# Mutating a minibinder against YtxJ

The target is the bacillithiol system redox-active protein YtxJ from Flavobacteriales.

Target sequence: MALISFFNRFFAGSSPEQEQGLNWKHLTDVSQLEDIISLSATRRVLLFKHSTRCGISSMVLRQFEQGFSPDEHTDLHFIDLLRYRDVSNAVAERFNIIHQSPQVLVIENGSCVLHASHHQILEMSLG

Starting binder: QSLMDEFEKLFERYLEETDLDKMTAEELKARKRAFTQAYKDYLGKVETDEERDVIKEFYSFFMYIMNELIRERQ

Modelled complex:
């Protein structure tokens, strides 16, 4: 109960409500990383690492979805850490960003230009 | 999992809001140090990467809360 109370105290402010969920494309194989890198030449690619077994990670994801409105040039990709840890490890190695959970990486032109982990995901400026 | 349940109960105990409201910045710093020792202990006891991720996530959130409260009271 303290967990939820403090989470709401610090993060559940006046976030706009979303009428629809976000369109997540799931990464399920390491070979998809080259596709992500190619896509990032013309689009902003956001990678979200999430573990469905952690309550904090779930609260972060829900709050992120409520407060995030991607523009038309942003593609959203999801990595299920319980099933696809190997994909997460490949991402960490490719972009030289230590694996954490939850974690967001923003990829532009084949490089990670922004990353955040844990509660810091909710403090990011993506504009 | 009994170890993860124990850690989560400890986390809840260390964040009990009515107790924290009564603490000075120095008392909050001491609680921060005490929970850090518990974190290290549990991190060393769990067996899977998934468990370690969860413990690290709880610890990161704990540290954020404690640091914000300490800042407010200094």
């Amino acid at each position: 109960m303290a967990l939820i109370s403090f989470f709401n105290r610090f993060f559940a402010g006046s976030s706009p409500e979303q009428e629809q969920g976000l369109n997540w494309k799931h990464l399920t194989d390491v070979s998809q990383l080259e596709d992500i890198i190619s896509l990032s030449a013309t689009r902003r690619v956001l990678l979200f690492k999430h573990s469905t077994r952690c309550g904090i990670s779930s609260m972060v994801l829900r709050q992120f979805e409520q407060g995030f409105s991607p523009d038309e040039h942003t593609d959203l990709h999801f990595i299920d850490l319980l099933r696809y840890r190997d994909v997460s490890n490949a991402v960490a190695e490719r972009f030289n960003i230590i694996h954490q959970s939850p974690q967001v990486l923003v990829i532009e032109n084949g490089s990670c230009v922004l990353h955040a982990s844990h509660h810091q995901i909710l403090e990011m400026s993506l504009g | 999992q009994s170890l993860m349940d124990e850690f989560e109960k400890l986390f809840e105990r260390y964040l009990e809001e009515t107790d924290l409201d009564k603490m000075t910045a120095e008392e909050l710093k001491a609680r921060k140090r005490a929970f850090t020792q518990a974190y290290k202990d549990y991190l060393g006891k769990v067996e899977t990467d998934e468990e370690r991720d969860v413990i690290k996530e709880f610890y990161s959130f704990f540290m954020y809360i404690m640091n914000e409260l300490i800042r407010e009271r200094q």

All structures and outcomes here are computed predictions, untested by experiment.

## Step 1: Asp53Gly, Glu57Asp, Phe58Leu, Ser60Val

In the binder's fourth helix, Asp53 contacts target Arg85, His99 and Ser101; Glu57 meets target Cys54, Ile56, Ser57 and Pro102; Phe58 touches target Ile56; and Ser60 touches target His118. How do these mutations compare with the starting design, our reference?

Result. They are predicted to be severely damaging, leaving no reliable binding mode. Glycine cannot keep Asp53's salt bridge, a plausible cause among several.

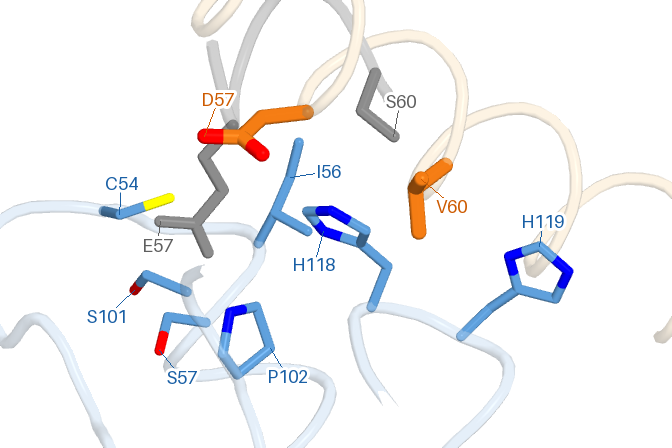
Glu57Asp and Ser60Val near target Ile56, Ser57 and His118, with old side chains gray, new ones orange and target residues blue. Dashes in these pictures mark polar contacts in a single prediction; the description keeps to bonds found in a majority of the models.

## Step 2: Ser60Gly, Tyr64Phe

Binder Ser60 rests on target His118, and Tyr64 on target Phe10, Phe11 and His119. What does removing both hydroxyls do?

Result. The variant scores below the reference. Phe64 keeps the same partners, while Gly60 only grazes target His119. Glycine may cost both packing and helix stability.

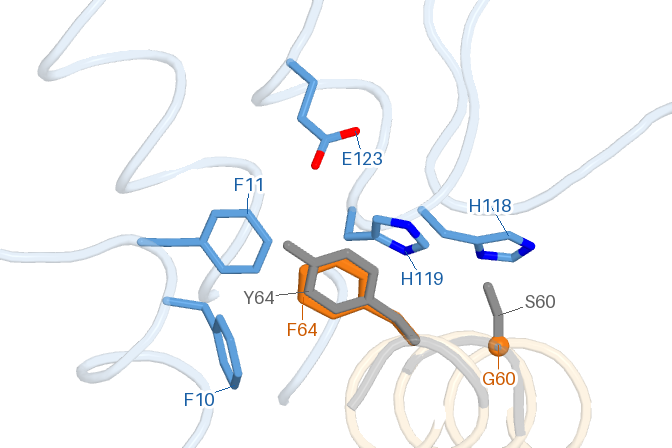
Tyr64Phe and Ser60Gly beside target Phe10, Phe11, His118 and His119.

## Step 3: Glu12Tyr, Phe61Val

Glu12, in the binder's first helix, hydrogen-bonds to the backbone of target Ala2 and Leu3. Binder Phe61 sits among target Leu3, Phe6, Phe7, Phe11 and Ile56. What if one grows and the other shrinks?

Result. The design scores far below the reference and cannot be placed confidently. Valine is probably too small for this hydrophobic cluster, though Tyr12 may contribute.

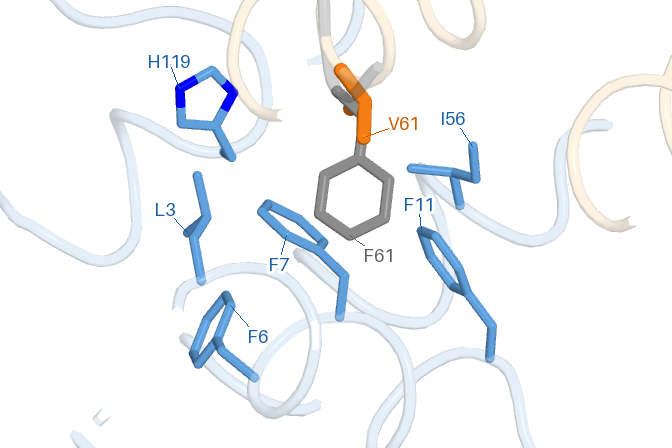
Phe61Val among target Leu3, Phe6, Phe7, Phe11 and Ile56.

## Step 4: Tyr64Phe, Ile65Val

Binder Tyr64 and Ile65 share target Phe10, and Ile65 also touches target Phe6. How does trimming each fare?

Result. Heavy damage is predicted, with no dependable docking. Phe64 kept its contacts in step 2, so suspicion falls on the shorter reach of Val65.

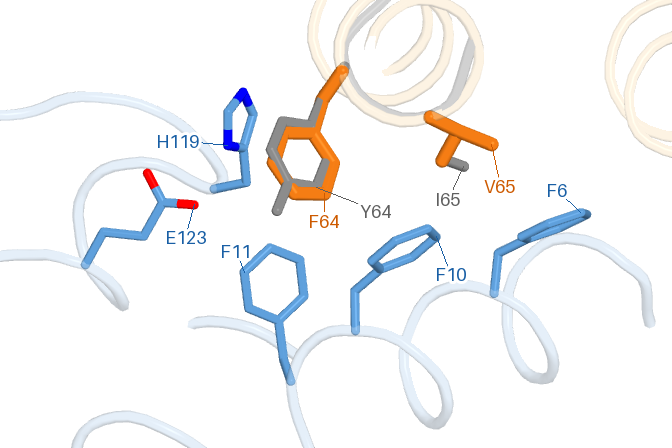
Tyr64Phe and Ile65Val, overlaid on the earlier pose near target Phe6 and Phe10.

## Step 5: Glu12Asp, Asp49Arg, Asp53Glu

Binder Glu12 bonds to the target's N-terminal backbone, while Asp49 and Asp53 both meet target Arg85. What follows from resizing two acids and reversing a charge?

Result. This scores far below the reference, and its placement is uncertain. Arg49 may repel target Arg85, or Glu53 may overshoot its partners.

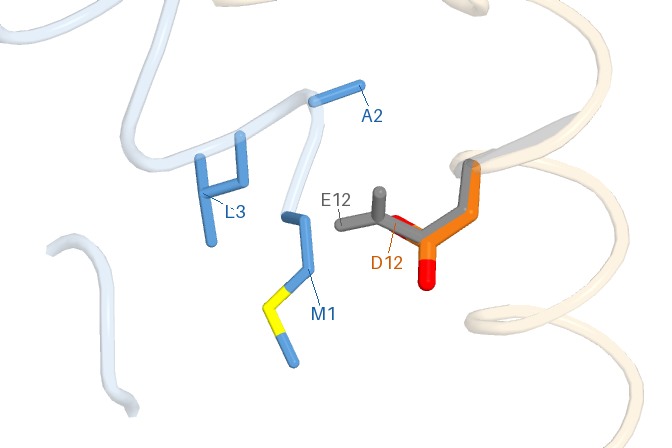
Glu12Asp, overlaid on the earlier pose beside target Ala2 and Leu3.

## Step 6: Glu50Asp, Ser60Ala

Binder Glu50 lies against target Leu82, and Ser60 against target His118. What do slightly smaller side chains bring?

Result. The pair is predicted to be advantageous and becomes the reference. Both contacts persist, and Asp50 adds a salt bridge to target Arg85. That bridge and alanine's preference for helices could each help.

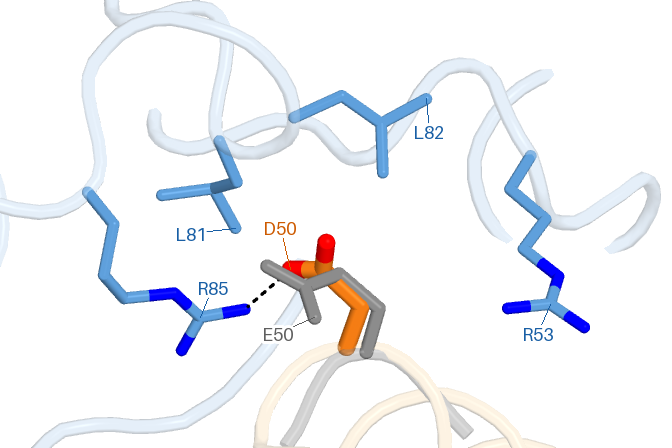
Glu50Asp near target Leu82 and Arg85.

## Step 7: Glu12Leu, Asp50Phe, Val54Ile, Tyr64Thr

Binder Glu12 bonds to target Ala2, Asp50 pairs with target Arg85, Val54 touches target Arg53 and Cys54, and Tyr64 lies on target Phe10, Phe11 and His119. How does this set compare?

Result. It scores far below the reference, without a trustworthy pose. Losing Asp50's charge and Tyr64's ring are both plausible causes.

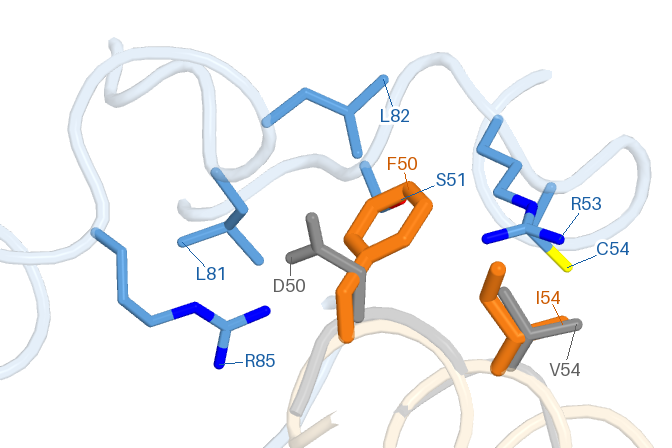
Asp50Phe and Val54Ile, overlaid on the earlier pose near target Arg53, Cys54 and Arg85.

## Step 8: Glu12Met, Ala34Lys, Val54Glu, Glu57Leu

Binder Glu12 and Val54 sit as before, and Ala34, in the third helix, has no steady partner. Glu57 packs against target Cys54, Ile56, Ser57 and Pro102, hydrogen-bonding to the Ser57 backbone. What does redistributing charge do?

Result. Scoring above the reference, this variant replaces it. Met12 meets target Leu3, Glu54 touches target Cys54, and Lys34 makes no lasting contact. Leu57 fits against target Ile56, Ser57, Pro102 and His118. Leucine may suit this partly nonpolar site better than a carboxylate, but its effect is not isolated.

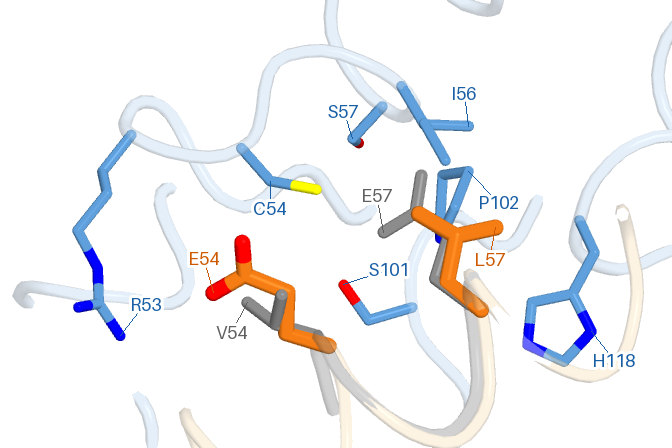
Glu57Leu and Val54Glu near target Cys54, Ile56, Pro102 and His118.

## Step 9: Asp49Glu, Glu51Asp, Lys56Glu

Along the binder's fourth helix, Asp49 touches target Arg85, Glu51 has no steady partner, and Lys56 brushes target His118. What happens when two acids change length and a third appears?

Result. The mutations are predicted to be advantageous and are carried forward. Asp51 forms a salt bridge with target Arg53, which also gains a hydrogen bond to the binder's Asp50 backbone. Glu49 and Glu56 make only glancing contacts, so engaging this arginine is the likeliest benefit.

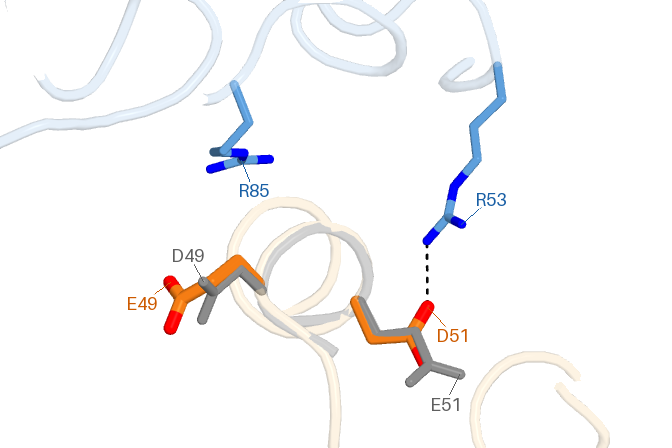
Asp49Glu and Glu51Asp near target Arg53 and Arg85.

## Step 10: Glu56Asp, Phe61Tyr

Binder Glu56 skims target His118, and Phe61 now packs against target Leu3, Phe7, Phe11 and Ile56. How do a shorter acid and an added hydroxyl fare?

Result. They score below the reference. Asp56 remains peripheral, but the pose shifts: Tyr61 trades target Leu3 and Phe11 for Met59, Val60 and His119, and the binder's first helix loses contacts. The hydroxyl probably fits poorly in the nonpolar cluster.

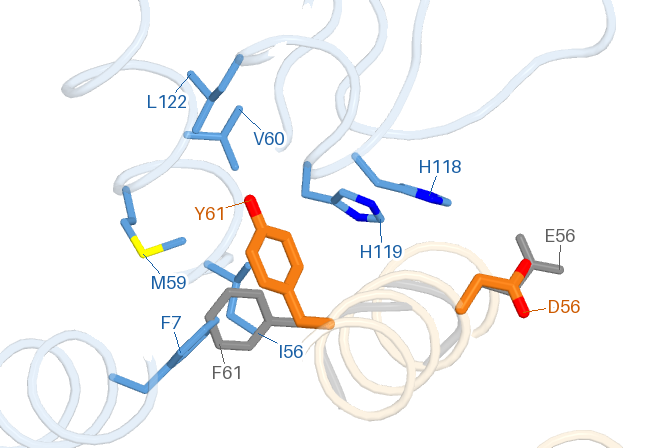
Phe61Tyr and Glu56Asp near target Phe7, Ile56, Met59 and His118.

## Step 11: Asp50Phe, Leu57Phe, Ile65Met

Binder Asp50 contacts target Arg53, Leu82 and Arg85, Leu57 lies between target Ile56 and His118, and Ile65 touches target Phe6 and Phe10. What do these hydrophobic replacements do?

Result. The prediction is strongly damaging. Phe57 and Met65 keep their partners, with Phe57 adding target Val60, but Phe50 retains only target Leu82. Its lost polar bonds may explain the drop, even though binder Glu49 now pairs with target Arg85.

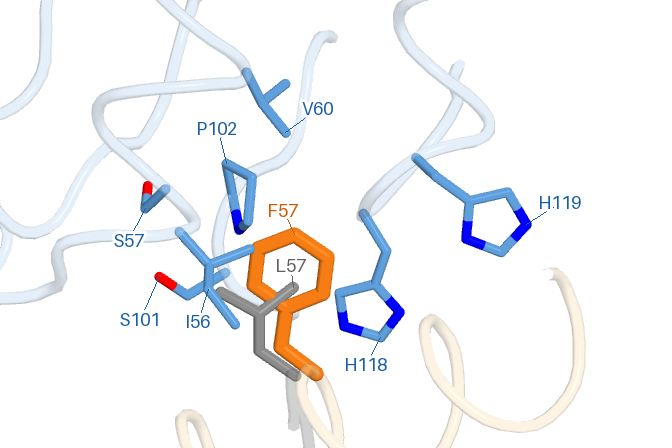
Leu57Phe among target Ile56, Val60, Pro102 and His118.

## Step 12: Leu15Pro, Phe61Ile

Leu15, in the binder's first helix, touches target Phe6, while Phe61 fills the hydrophobic cluster. Can proline and isoleucine stand in?

Result. The pair scores below the reference. Pro15 has no stable contact, and Ile61 meets target Phe7, Phe10 and His119, losing Leu3, Phe11 and Ile56. Proline may distort its helix, and isoleucine probably fills the site less well than a ring.

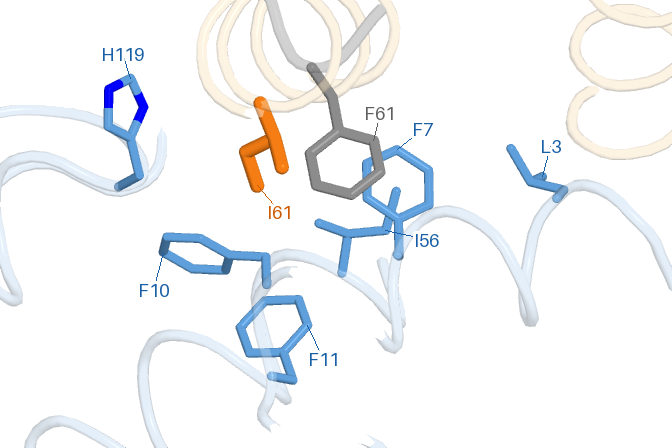
Phe61Ile near target Phe7, Phe10 and His119.

## Step 13: Asp53Pro, Phe58Glu

Binder Asp53 pairs with target Arg85 and hydrogen-bonds to target His99, and Phe58 covers target Ile56. How does the fourth helix respond?

Result. These mutations are predicted to be highly damaging, and no convincing complex emerges. Proline removes the acid and may kink the helix, while glutamate puts charge against a nonpolar residue.

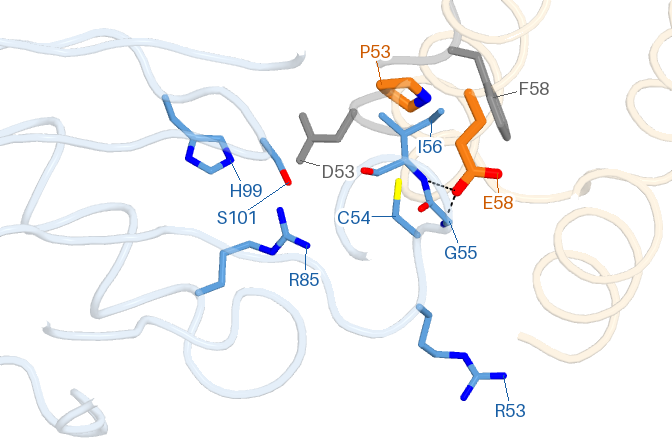
Phe58Glu and Asp53Pro near target Ile56, Arg85 and His99.

## Step 14: Glu17Thr, Glu54Gln

Glu17, in the binder's second helix, contacts target Ser5 and Phe6. Binder Glu54 touches target Cys54 and, in the current reference, pairs with target Arg53. What does neutralizing both do?

Result. The variant scores below the reference. Thr17 keeps only target Phe6, Gln54 just brushes target Cys54, and binder Asp50 loses its bond to target Arg53. A weakened network around that arginine may be responsible.

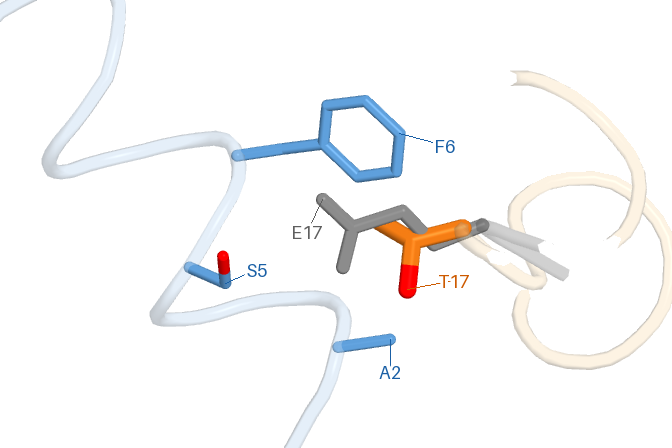
Glu17Thr near target Ser5 and Phe6.

## Step 15: Phe11Tyr, Leu20Ala, Phe58Leu, Ala60Asn

Binder Phe11 touches target Leu3 and Ile56, while Leu20, Phe58 and Ala60 touch target Phe6, Ile56 and His118, respectively. How does the combination fare?

Result. It is predicted to be damaging. Leu58 keeps its partner, Asn60 adds a hydrogen bond to target His119, and Ala20 and Leu15 form backbone bonds with the target's N-terminus. However, Tyr11 and Met12 lose target Leu3, and Leu15 loses target Phe6. The new bonds apparently do not repay the lost packing.

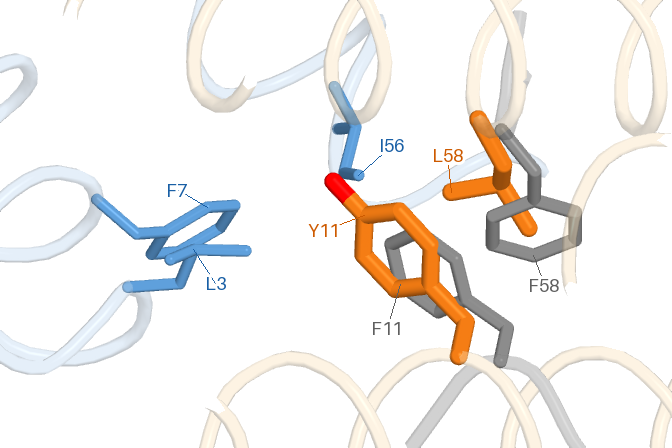
Phe11Tyr and Phe58Leu near target Leu3, Phe7 and Ile56.

## Step 16: Leu20Gln, Asp51Asn, Glu54Arg

Binder Leu20 touches target Phe6, and both Asp51 and Glu54 pair with target Arg53. What do two amides and an arginine do here?

Result. The design scores far below the reference, with no credible docking. Target Arg53 loses both acidic partners and probably faces a repelling charge.

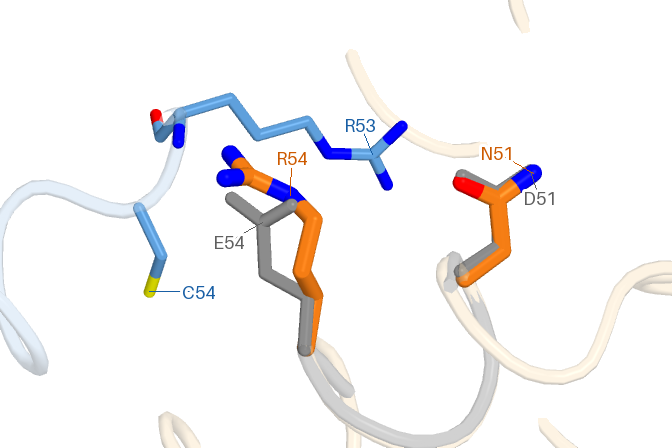
Glu54Arg and Asp51Asn, overlaid on the earlier pose near target Arg53 and Cys54.

## Step 17: Glu54Lys, Ile65Val, Glu68Arg

Binder Glu54 pairs with target Arg53, Ile65 touches target Phe6 and Phe10, and Glu68 touches target Phe10. What follows from two charge reversals and a trim?

Result. Severe damage is predicted. All three keep their packing partners, but target Arg53 loses its bonds to binder positions 50, 51 and 54, and binder Arg73 ends up near target Arg9. Despite new salt bridges elsewhere, electrostatics is the likely culprit, perhaps along with Val65.

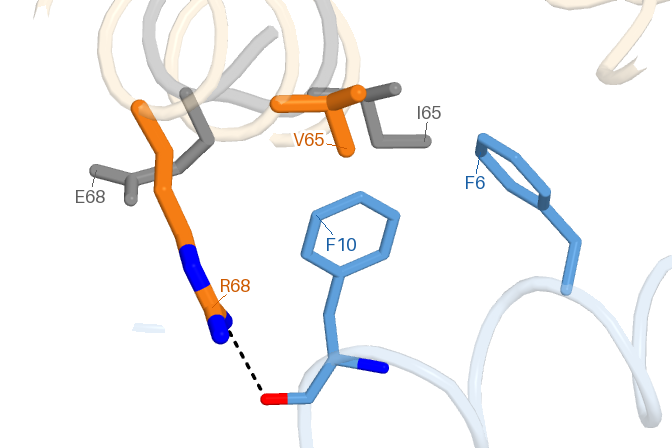
Ile65Val and Glu68Arg beside target Phe6 and Phe10.

## Step 18: Phe11Trp, Leu57Gln, Ile65Phe

Binder Phe11 and Leu57 share target Ile56, and Ile65 spans target Phe6 and Phe10. How do larger rings and an amide compare?

Result. They score far below the reference. Trp11 and Phe65 touch only target Phe6. Gln57 hydrogen-bonds to the target's Ser57 backbone but loses target Pro102 and His118. Bulk may disturb the packing, and polarity at 57 may add to the cost.

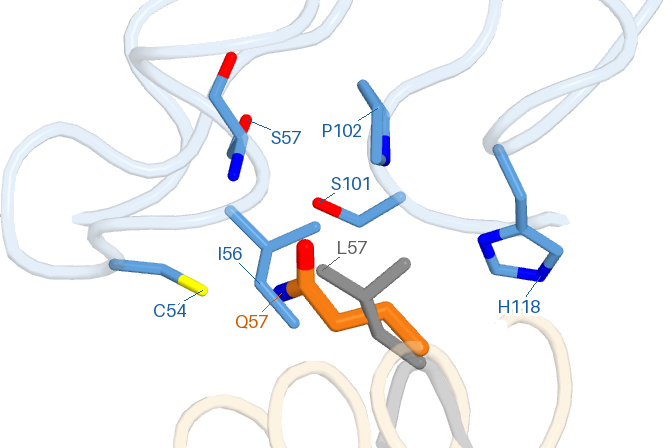
Leu57Gln near target Cys54, Ile56 and Ser57.

## Step 19: Glu17Phe, Leu20Glu

Binder Glu17 hydrogen-bonds to target Ser5, and both it and Leu20 touch target Phe6. What if the acidic and hydrophobic positions trade places?

Result. The swap is predicted to be tolerated, scoring about level, and the reference stays. Neither new residue holds a steady contact, while binder Leu15 gains target Leu3. These second-helix contacts seem dispensable, which points toward Glu54Gln in step 14.

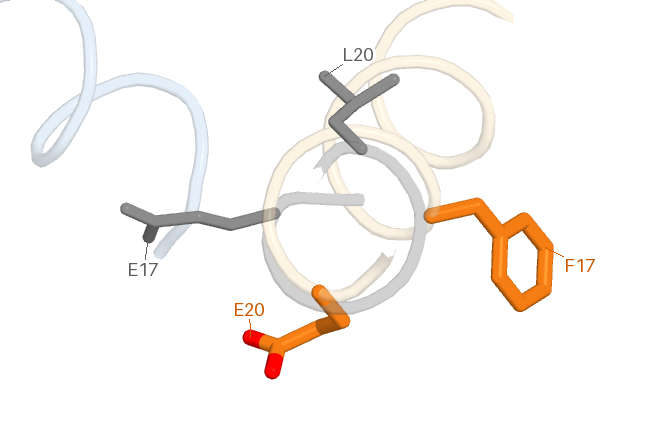
Glu17Phe and Leu20Glu, with the old binder overlaid on the new pose and no target residue close enough to draw.

## What the predictions favor

The best design combines steps 6, 8 and 9. It scores far above the start and has a confidently predicted interface.

Final binder: QSLMDEFEKLFMRYLEETDLDKMTAEELKARKRKFTQAYKDYLGKVETEDDRDEIELFYAFFMYIMNELIRERQ

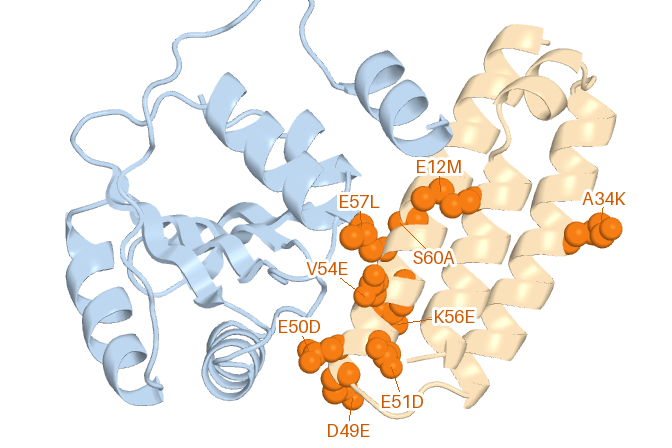
The final complex, with the target pale blue, the binder pale orange and mutated side chains as orange spheres.

The predictions favor a binder whose fourth helix is acidic at one end and hydrophobic further along, although no step tests a mutation alone. Aspartates at binder positions 50 and 53 serve target Arg85, while Asp51 and Glu54 serve target Arg53.

Binder Leu57 and a small Ala60 suit the surface around target Pro102 and His118. Binder Phe58, Phe61, Tyr64 and Ile65 cover target Ile56 and the target's N-terminal phenylalanines, supported by Phe11, Met12 and Leu15 from the first helix. Binder positions 17 and 20 appear more forgiving.

The changes to avoid are removing or reversing the acids facing the target's arginines, putting glycine or proline in the contacting helices, and shrinking or hydroxylating binder Phe61. Extra bulk or new hydrogen bonds that displace existing hydrophobic packing also look unfavorable.